Scientist: The target is a putative fructokinase from Nitrosopumilales.

Target sequence: MGTGVGGGIIINGKIHRGRTNIAGEWGHHTLKQNGNNCYCGKNGCVETYLSGPALEKRWTELTGKADSLELITNNLNDSKANQWKSEFLANFGASLANVIDILDPDAIVLGGGVSNVPFLYDEGRDAVYNQVFSDLVDTPILQNKLGDSAGVFGACLL

Starting minibinder: ETQRERVYRFAERLLRALEPIRSQMLGIRMVVVLFLDEDDEEEEEEDEEANQAFVAQMLPVIRRR

A model of the two together, with the target as the first chain:
Amino acid sequence: MGTGVGGGIIINGKIHRGRTNIAGEWGHHTLKQNGNNCYCGKNGCVETYLSGPALEKRWTELTGKADSLELITNNLNDSKANQWKSEFLANFGASLANVIDILDPDAIVLGGGVSNVPFLYDEGRDAVYNQVFSDLVDTPILQNKLGDSAGVFGACLL
Amino acid sequence: ETQRERVYRFAERLLRALEPIRSQMLGIRMVVVLFLDEDDEEEEEEDEEANQAFVAQMLPVIRRR
Repeated sequence: MGTGVGGGIIINGKIHRGRTNIAGEWGHHTLKQNGNNCYCGKNGCVETYLSGPALEKRWTELTGKADSLELITNNLNDSKANQWKSEFLANFGASLANVIDILDPDAIVLGGGVSNVPFLYDEGRDAVYNQVFSDLVDTPILQNKLGDSAGVFGACLL
Repeated sequence: ETQRERVYRFAERLLRALEPIRSQMLGIRMVVVLFLDEDDEEEEEEDEEANQAFVAQMLPVIRRR
């Protein structure tokens, strides 16, 4: 299963692996103390909130429905869908803000199937900025899509 | 394939996409890559149009510097 949340760091055009090859393992950073069980043995890892399976599991918990992420995001028309989206945005914002607070990178690039959710790049970006310890945050959050170039993102920054 | 291998493969594809503008990237010191996988995995396809769209997003970032 290639399902989960991972991270990597590129410094001066080279992948930074860290001393023990774990640099950027952001998916196992604790987002919520006493949160969801993670296969790694911890609770509250980012992966248990932001992976595709985690997002779909939360949808089922709120609605009783077993819908795909694509279907969920195309049908945001009731109070439970709004709750699901609000939680997703809050968790996304807190998780990426932690990255920015520690590393202050020149850009964040999202990949994987969850990165195709279009509201991450406007509402999600705003959620990130609202959680960063800086009034001047403008870190670009970019998408590297899986061969689908729908949508225009190149002019969203100052 | 492990999750770490997938992240590194994604990061390497990103670097290949940026190679044509590498000389313009000198002011860009750190990029963080976050891989957010879904439950319905599809093979990631590298194609030139996707690469060019990504480069177009990066150019404004470079020019802000």

Colleague: All structures and outcomes here are computed predictions, with no experimental confirmation.

Scientist: Consider L to V at position 14 and F to M at position 35 of the binder. Do they raise, lower or preserve predicted binding?

Colleague: They raise it, and both carry forward. In the first helix, residue 14 trades contact with target V109 for target N144. In the strand, M35 keeps its backbone hydrogen bond to target G6 but loses the ring's packing against target G111 and G112. Binder V33, L36 and D37 gain contacts, so smaller side chains may help the strand settle.

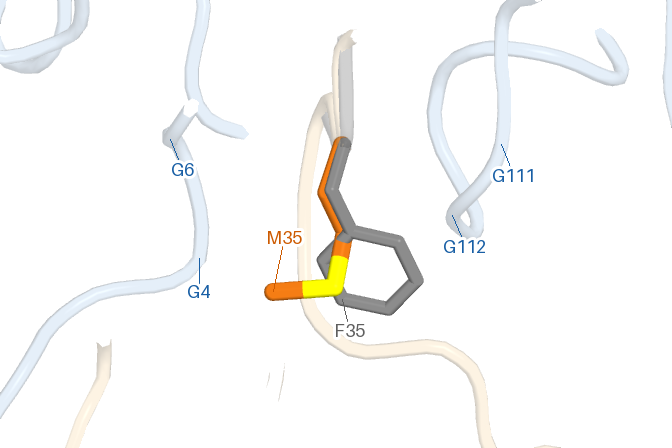
F to M at position 35 near target G6, G111 and G112, with the old side chain gray, the new orange and the target blue. Each close-up shows one of several predicted models, with close polar atoms joined by dashes; only those that persist from model to model count as bonds in the text.

Scientist: With F to H at position 10, A to Y at 11 and I to Y at 28, is binding tightened or loosened?

Colleague: Greatly loosened, the prediction suggests. Previously, F10 lay against target L110, G111 and N144, A11 against target I15, and loop residue I28 against target D106. This variant has no reliable placement, so contacts cannot explain the loss.

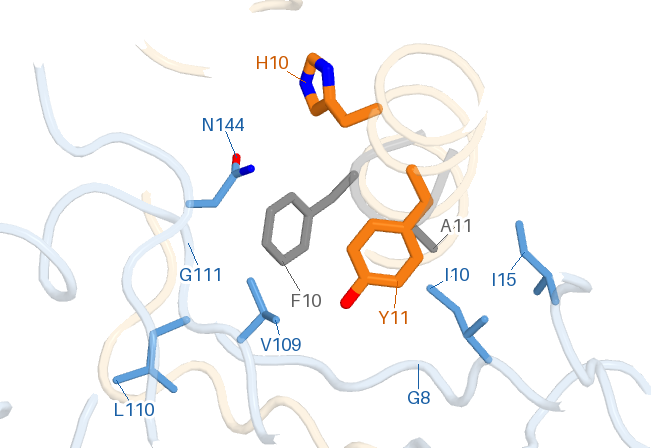
A to Y at position 11 and F to H at 10, laid onto the earlier pose near target I10, I15 and L110.

Scientist: Would a variant with R to Q at position 4 and R to I at 29 bind better or worse than the best design so far?

Colleague: About the same, as modelled, so neither is kept. Q4 retains hydrogen bonds to the backbone of target G7 and A23 but loses the salt bridge with target E25. Loop residue 29 moves from target N12 and D106 to target I10 and V109. The binder shifts, and new contacts may offset the losses.

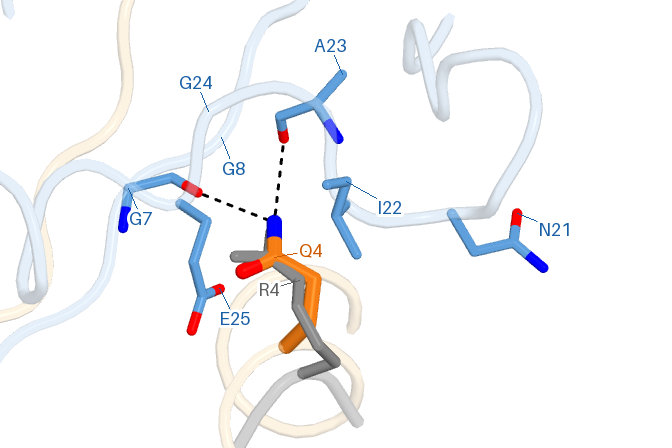
R to Q at position 4, with target G7, A23 and E25.

Scientist: Take A to L at position 11 and M to Q at 35. Does binding rise, fall or hold?

Colleague: It is predicted to fall sharply. L11 reaches target G8 and I10 as well as I15, and Q35 keeps the backbone bond to target G6. But binder V7, F10 and V32 each lose a contact. Leucine may crowd the helix, or polar glutamine may suit the strand poorly.

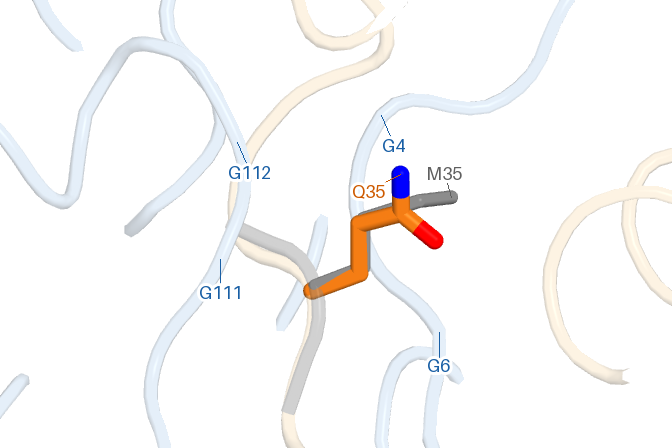
M to Q at position 35, with target G6, G111 and G112.

Scientist: Do I to N at position 28 and M to D at 30 tighten or loosen binding?

Colleague: They loosen it greatly in the model. Residue 28 moves from target D106 to N12. At the strand's start, M30 sat among the target's nonpolar I9, L103 and P105. Aspartate gives that up and brings a negative charge near target D106, a plausible double penalty.

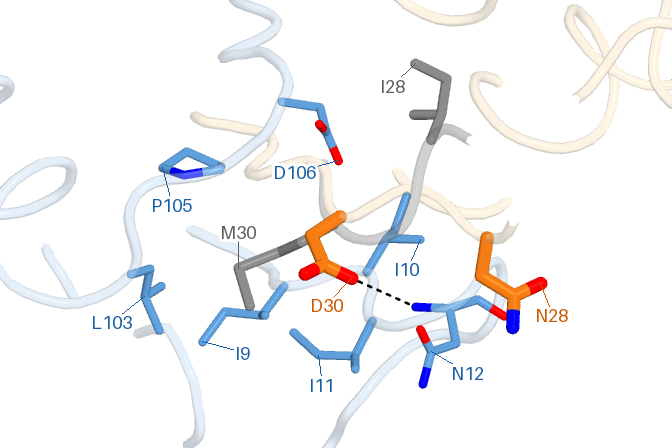
M to D at position 30 and I to N at 28, with target I9, N12, L103, P105 and D106.

Scientist: Would R to K at position 4 with V to M at 61 bind better or worse?

Colleague: Worse, by prediction. M61, in the second helix, touches target P140 just as valine did. K4 keeps the salt bridge with target E25 but loses the bonds to target G7 and A23. Since glutamine kept those in a variant that held level, they may matter more than charge.

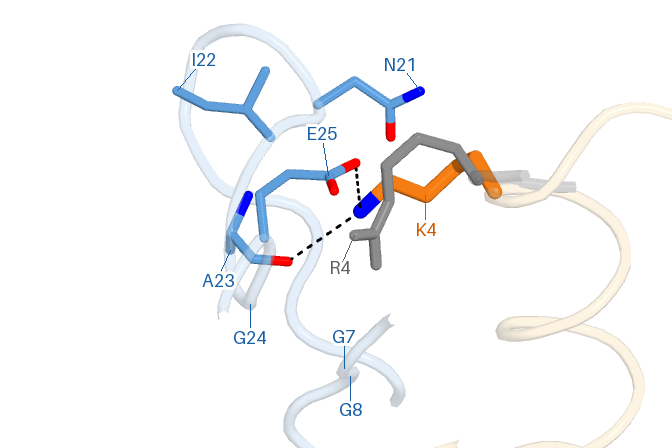
R to K at position 4, with target G7, A23 and E25.

Scientist: Consider F to W at position 10, L to T at 34 and F to I at 54. What happens to binding?

Colleague: It is predicted to be preserved, and none is adopted. W10 has no consistent contact, T34 abandons target W26, L96, I108 and L110 to hydrogen-bond with target G6, and I54 keeps only target V109. The binder sits differently, and the contacts don't explain why so much lost packing costs so little.

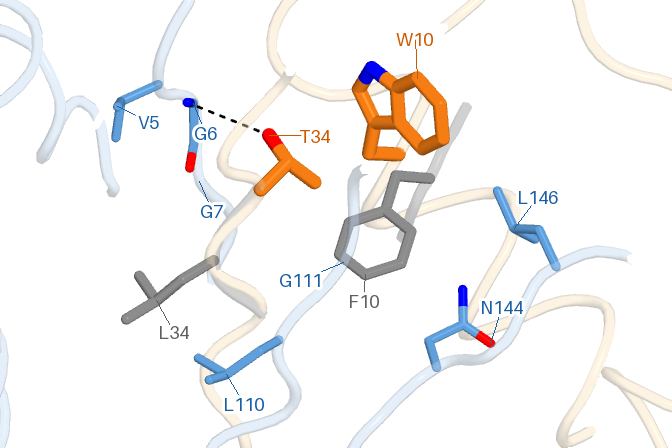
L to T at position 34 and F to W at 10, with target G6, L110, G111 and N144.

Scientist: With R to M at position 22 and Q to M at 52, is binding tighter or looser?

Colleague: Looser, it is predicted. Neither original residue has a steady contact, and afterwards loop residue M22 only grazes target G13. Binder R4 loses its links to target G7 and E25, so the effect may be indirect.

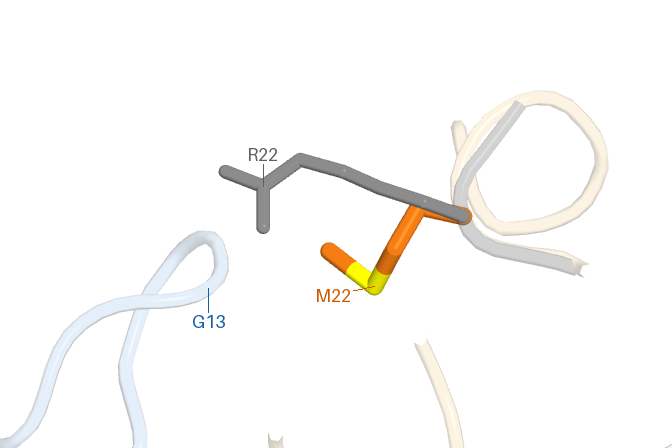
R to M at position 22, with target G13.

Scientist: Would R to L at position 22 with D to E at 37 do better or worse?

Colleague: Worse, as computed. Residue 22 stays off the target. In the loop after the strand, E37 adds hydrogen bonds to target G4 and G52 but loses aspartate's contact with target V114. The contacts give no clear reason, though both variants replacing R22 decline.

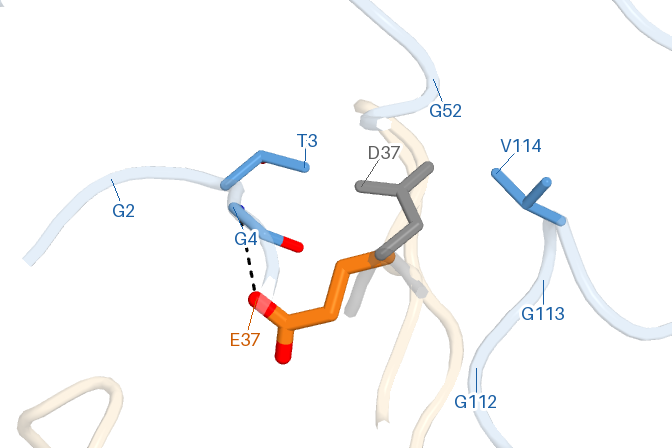
D to E at position 37, with target G4, G52 and V114.

Scientist: Consider L to S at position 15, E to G at 38 and D to G at 39. Is binding raised, lowered or preserved?

Colleague: Lowered greatly, in the prediction. S15 swaps nonpolar packing on target I10 and G13 for a hydrogen bond to the latter. Residue 38 loses its backbone bond to target G113, while 39 stays marginal. Lost packing and a floppier loop could both contribute.

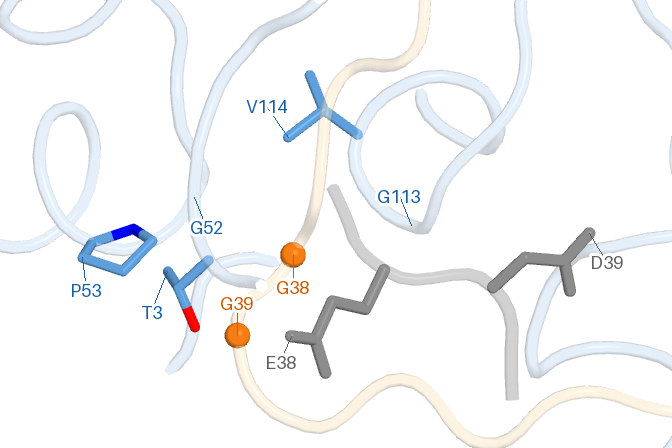
E to G at position 38 and D to G at 39, with the old binder laid onto the new pose near target T3, P53 and G113.

Scientist: With A to E at position 50 and Q to A at 57, does binding tighten or loosen?

Colleague: The model has it loosening. Both lie in the second helix. E50 gains contact with target K145, but A57 loses glutamine's hydrogen bond to the backbone of target Q143 and hardly reaches target L142. That loss may outweigh the gain.

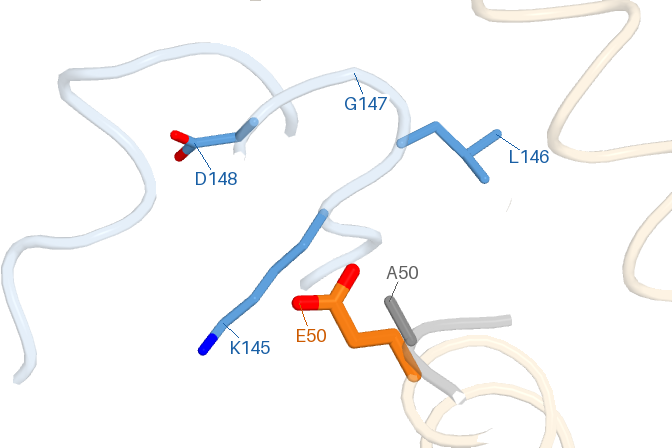
A to E at position 50, with target K145, L146 and G147.

Scientist: Would Q to N at position 3 with E to F at 38 beat the best design so far?

Colleague: It is predicted to be about level, so both are dropped. The shorter N3 loses hydrogen bonds to target T3 and V5. F38 leaves target G113 and lies along target T3 through G6, perhaps replacing what residue 3 supplied.

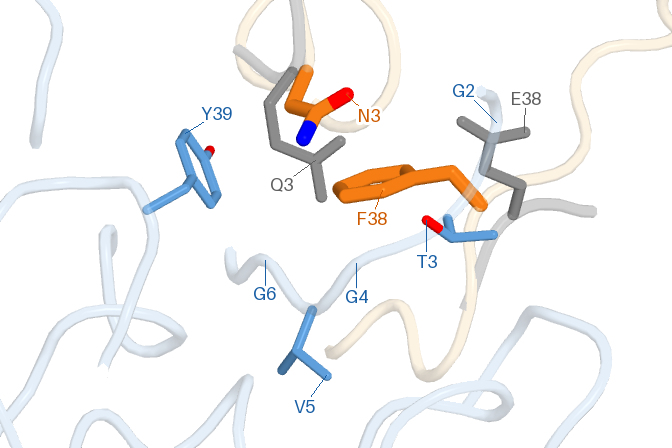
E to F at position 38 and Q to N at 3, with target T3, G4, V5 and G6.

Scientist: Take R to P at position 29 and M back to F at 35. Does binding rise, fall or hold?

Colleague: It falls steeply in the model. F35 regains packing on target G111 and G112, but P29 loses backbone hydrogen bonds to target N12 and D106. Proline has no amide hydrogen to donate and may distort the strand's entry, although the returning phenylalanine could share the cost.

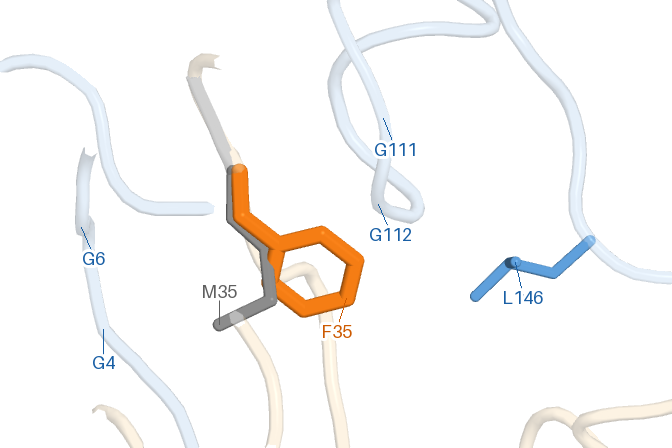
M to F at position 35, with target G6, G111 and G112.

Scientist: With Q to E at position 3 and Q to Y at 57, is binding tightened or loosened?

Colleague: Much loosened, by prediction. E3 exchanges its bonds to target T3 and V5 for one to target Y39, and approaches the negative target E47, where repulsion is plausible. Y57 still touches target L142 but, like alanine, loses the bond to target Q143.

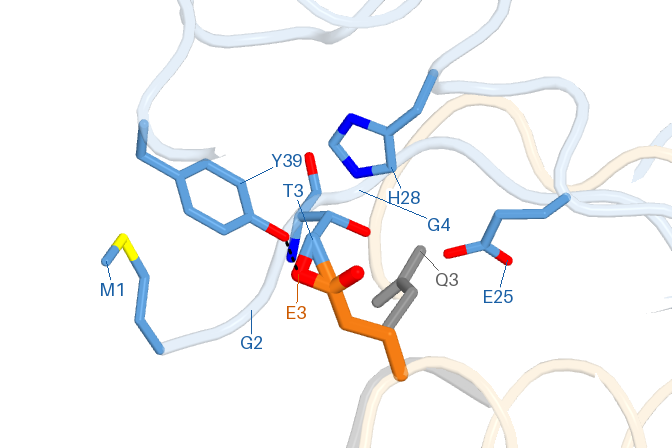
Q to E at position 3, with target T3, G4 and Y39.

Scientist: Would Q to M at position 3 with D to P at 37 bind better or worse?

Colleague: Better, the model says, and both mutations carry forward. M3 replaces hydrogen bonds with packing along target G4, V5 and G6. P37 rests against target T3, and its backbone bond moves from target G4 to G52. Methionine may suit this uncharged stretch, and proline may steady the loop.

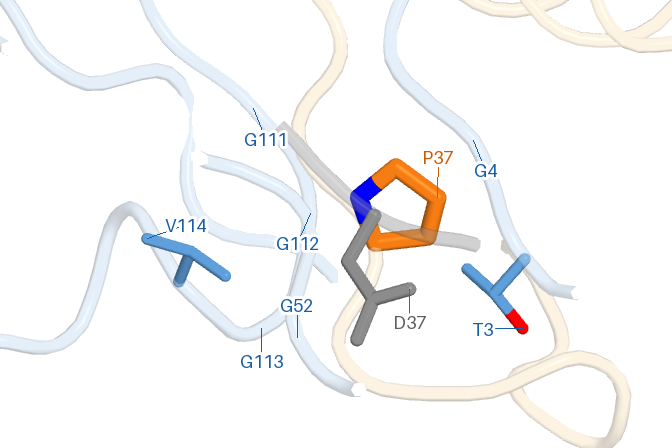
D to P at position 37, with target T3, G4 and G52.

Scientist: Consider F to H at position 10, E to V at 12 and E to S at 42. How does binding respond?

Colleague: It is predicted to drop greatly. H10 hydrogen-bonds to target G111 but loses nonpolar target L110. Residue 12 only brushes target I15 either way, and loop residue S42 loses glutamate's contacts with target G112 and G113. Both H10 variants fare badly, suggesting a polar ring fits poorly, though neither isolates it.

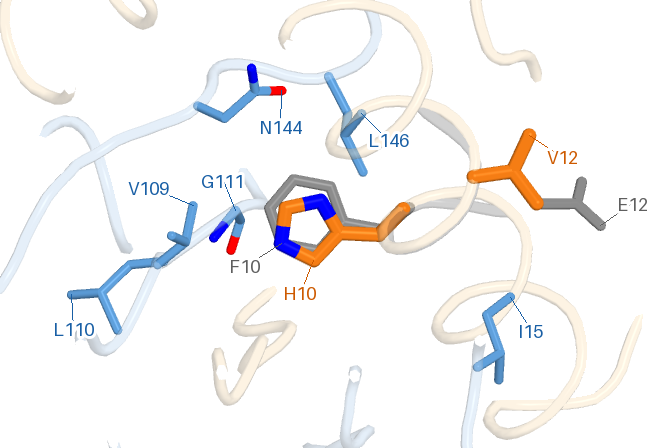
F to H at position 10 and E to V at 12, with target I15, L110, G111 and N144.

Scientist: With V to I at position 31, E to D at 43 and D to N at 47, is binding tighter or looser?

Colleague: Tighter, as predicted, and all three are kept. I31 retains the strand's backbone bond to target I10. In the loop, D43 settles against target G147, while N47 stays peripheral. Binder F10 gains target L146, and binder N51 hydrogen-bonds to target N144, so the benefit may come from small adjustments nearby.

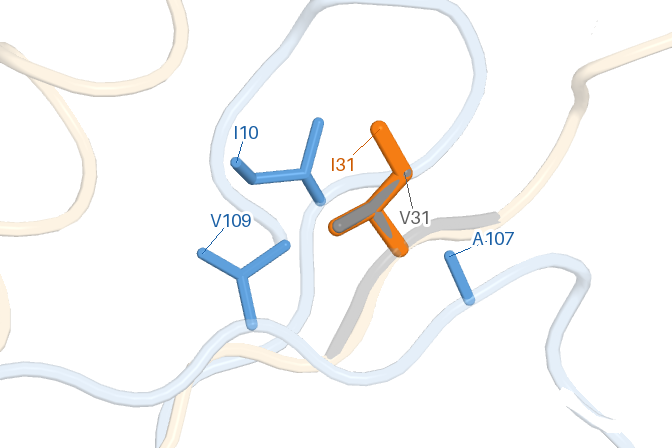
V to I at position 31, with target I10, A107 and V109.

Scientist: Would Y to F at position 8 with P to G at 37 improve on the best design so far?

Colleague: No, predicted binding is worse. F8 still lies against target I15 and R17 but, lacking the hydroxyl, loses both hydrogen bonds to target N21. G37 gives up target T3, bonds to target G4 instead of G52, and probably makes the loop more flexible.

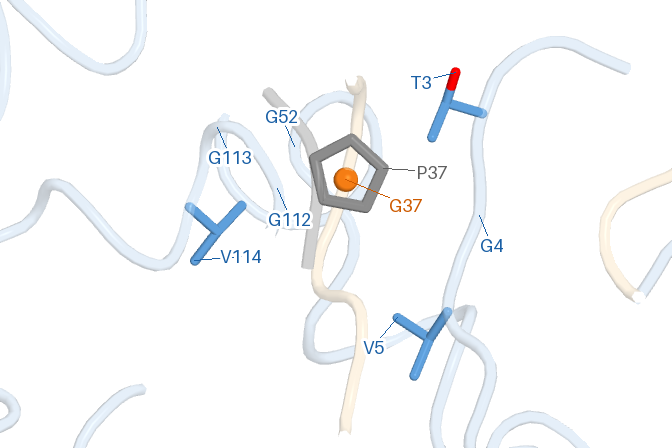
P to G at position 37, with target T3, G4 and G52.

Scientist: Consider L to I at position 15 and E to R at 38. Do they raise, lower or preserve binding?

Colleague: They lower it in the model. I15 keeps target I10 and G13 and adds K14, while R38 replaces a like-charge encounter with target E56 by salt bridges to target E56 and E70. Those gains don't explain the decline, though binder F10 loses target V109 and binder N51 loses its bond to target N144.

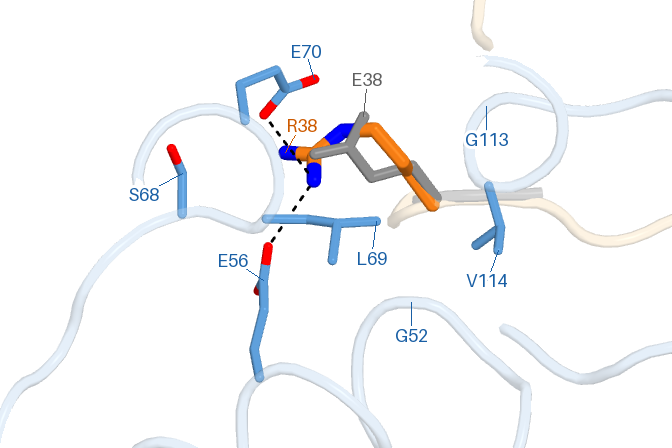
E to R at position 38, with target E56, E70 and G113.

Scientist: Which design is best overall?

Colleague: The one carrying M3, V14, I31, M35, P37, D43 and N47. It is predicted to bind far better than the start, with a confidently modelled interface.

Its sequence: ETMRERVYRFAERVLRALEPIRSQMLGIRMIVVLMLPEDDEEDEEENEEANQAFVAQMLPVIRRR

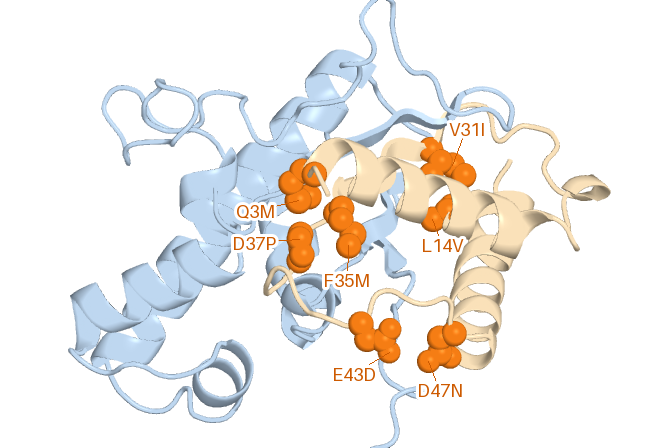
The final complex, with the target pale blue, the binder pale orange and side chains that differ from the start as orange spheres.

Scientist: What does this target want from a binder?

Colleague: The predictions favor a strand at binder positions 30 to 36 that pairs its backbone with target G6 to I10 on one side and target D106 to G111 on the other. Nonpolar M30, V32, L34 and L36 cover the target's hydrophobic residues, although one shifted variant tolerates threonine at 34.

In the first helix, they favor methionine at 3, phenylalanine at 10, small alanine at 11, valine at 14 and leucine at 15, with R4 and Y8 supplying hydrogen bonds. They also favor methionine at 35, proline at 37, and Q57 to reach the backbone of target Q143.

They disfavor acids at 3 and 30, histidine at 10, bulk at 11, proline at 29 and glycines at 37 to 39. Added salt bridges at 38 bring no predicted gain. Because every variant combines mutations, each single-position preference remains an inference.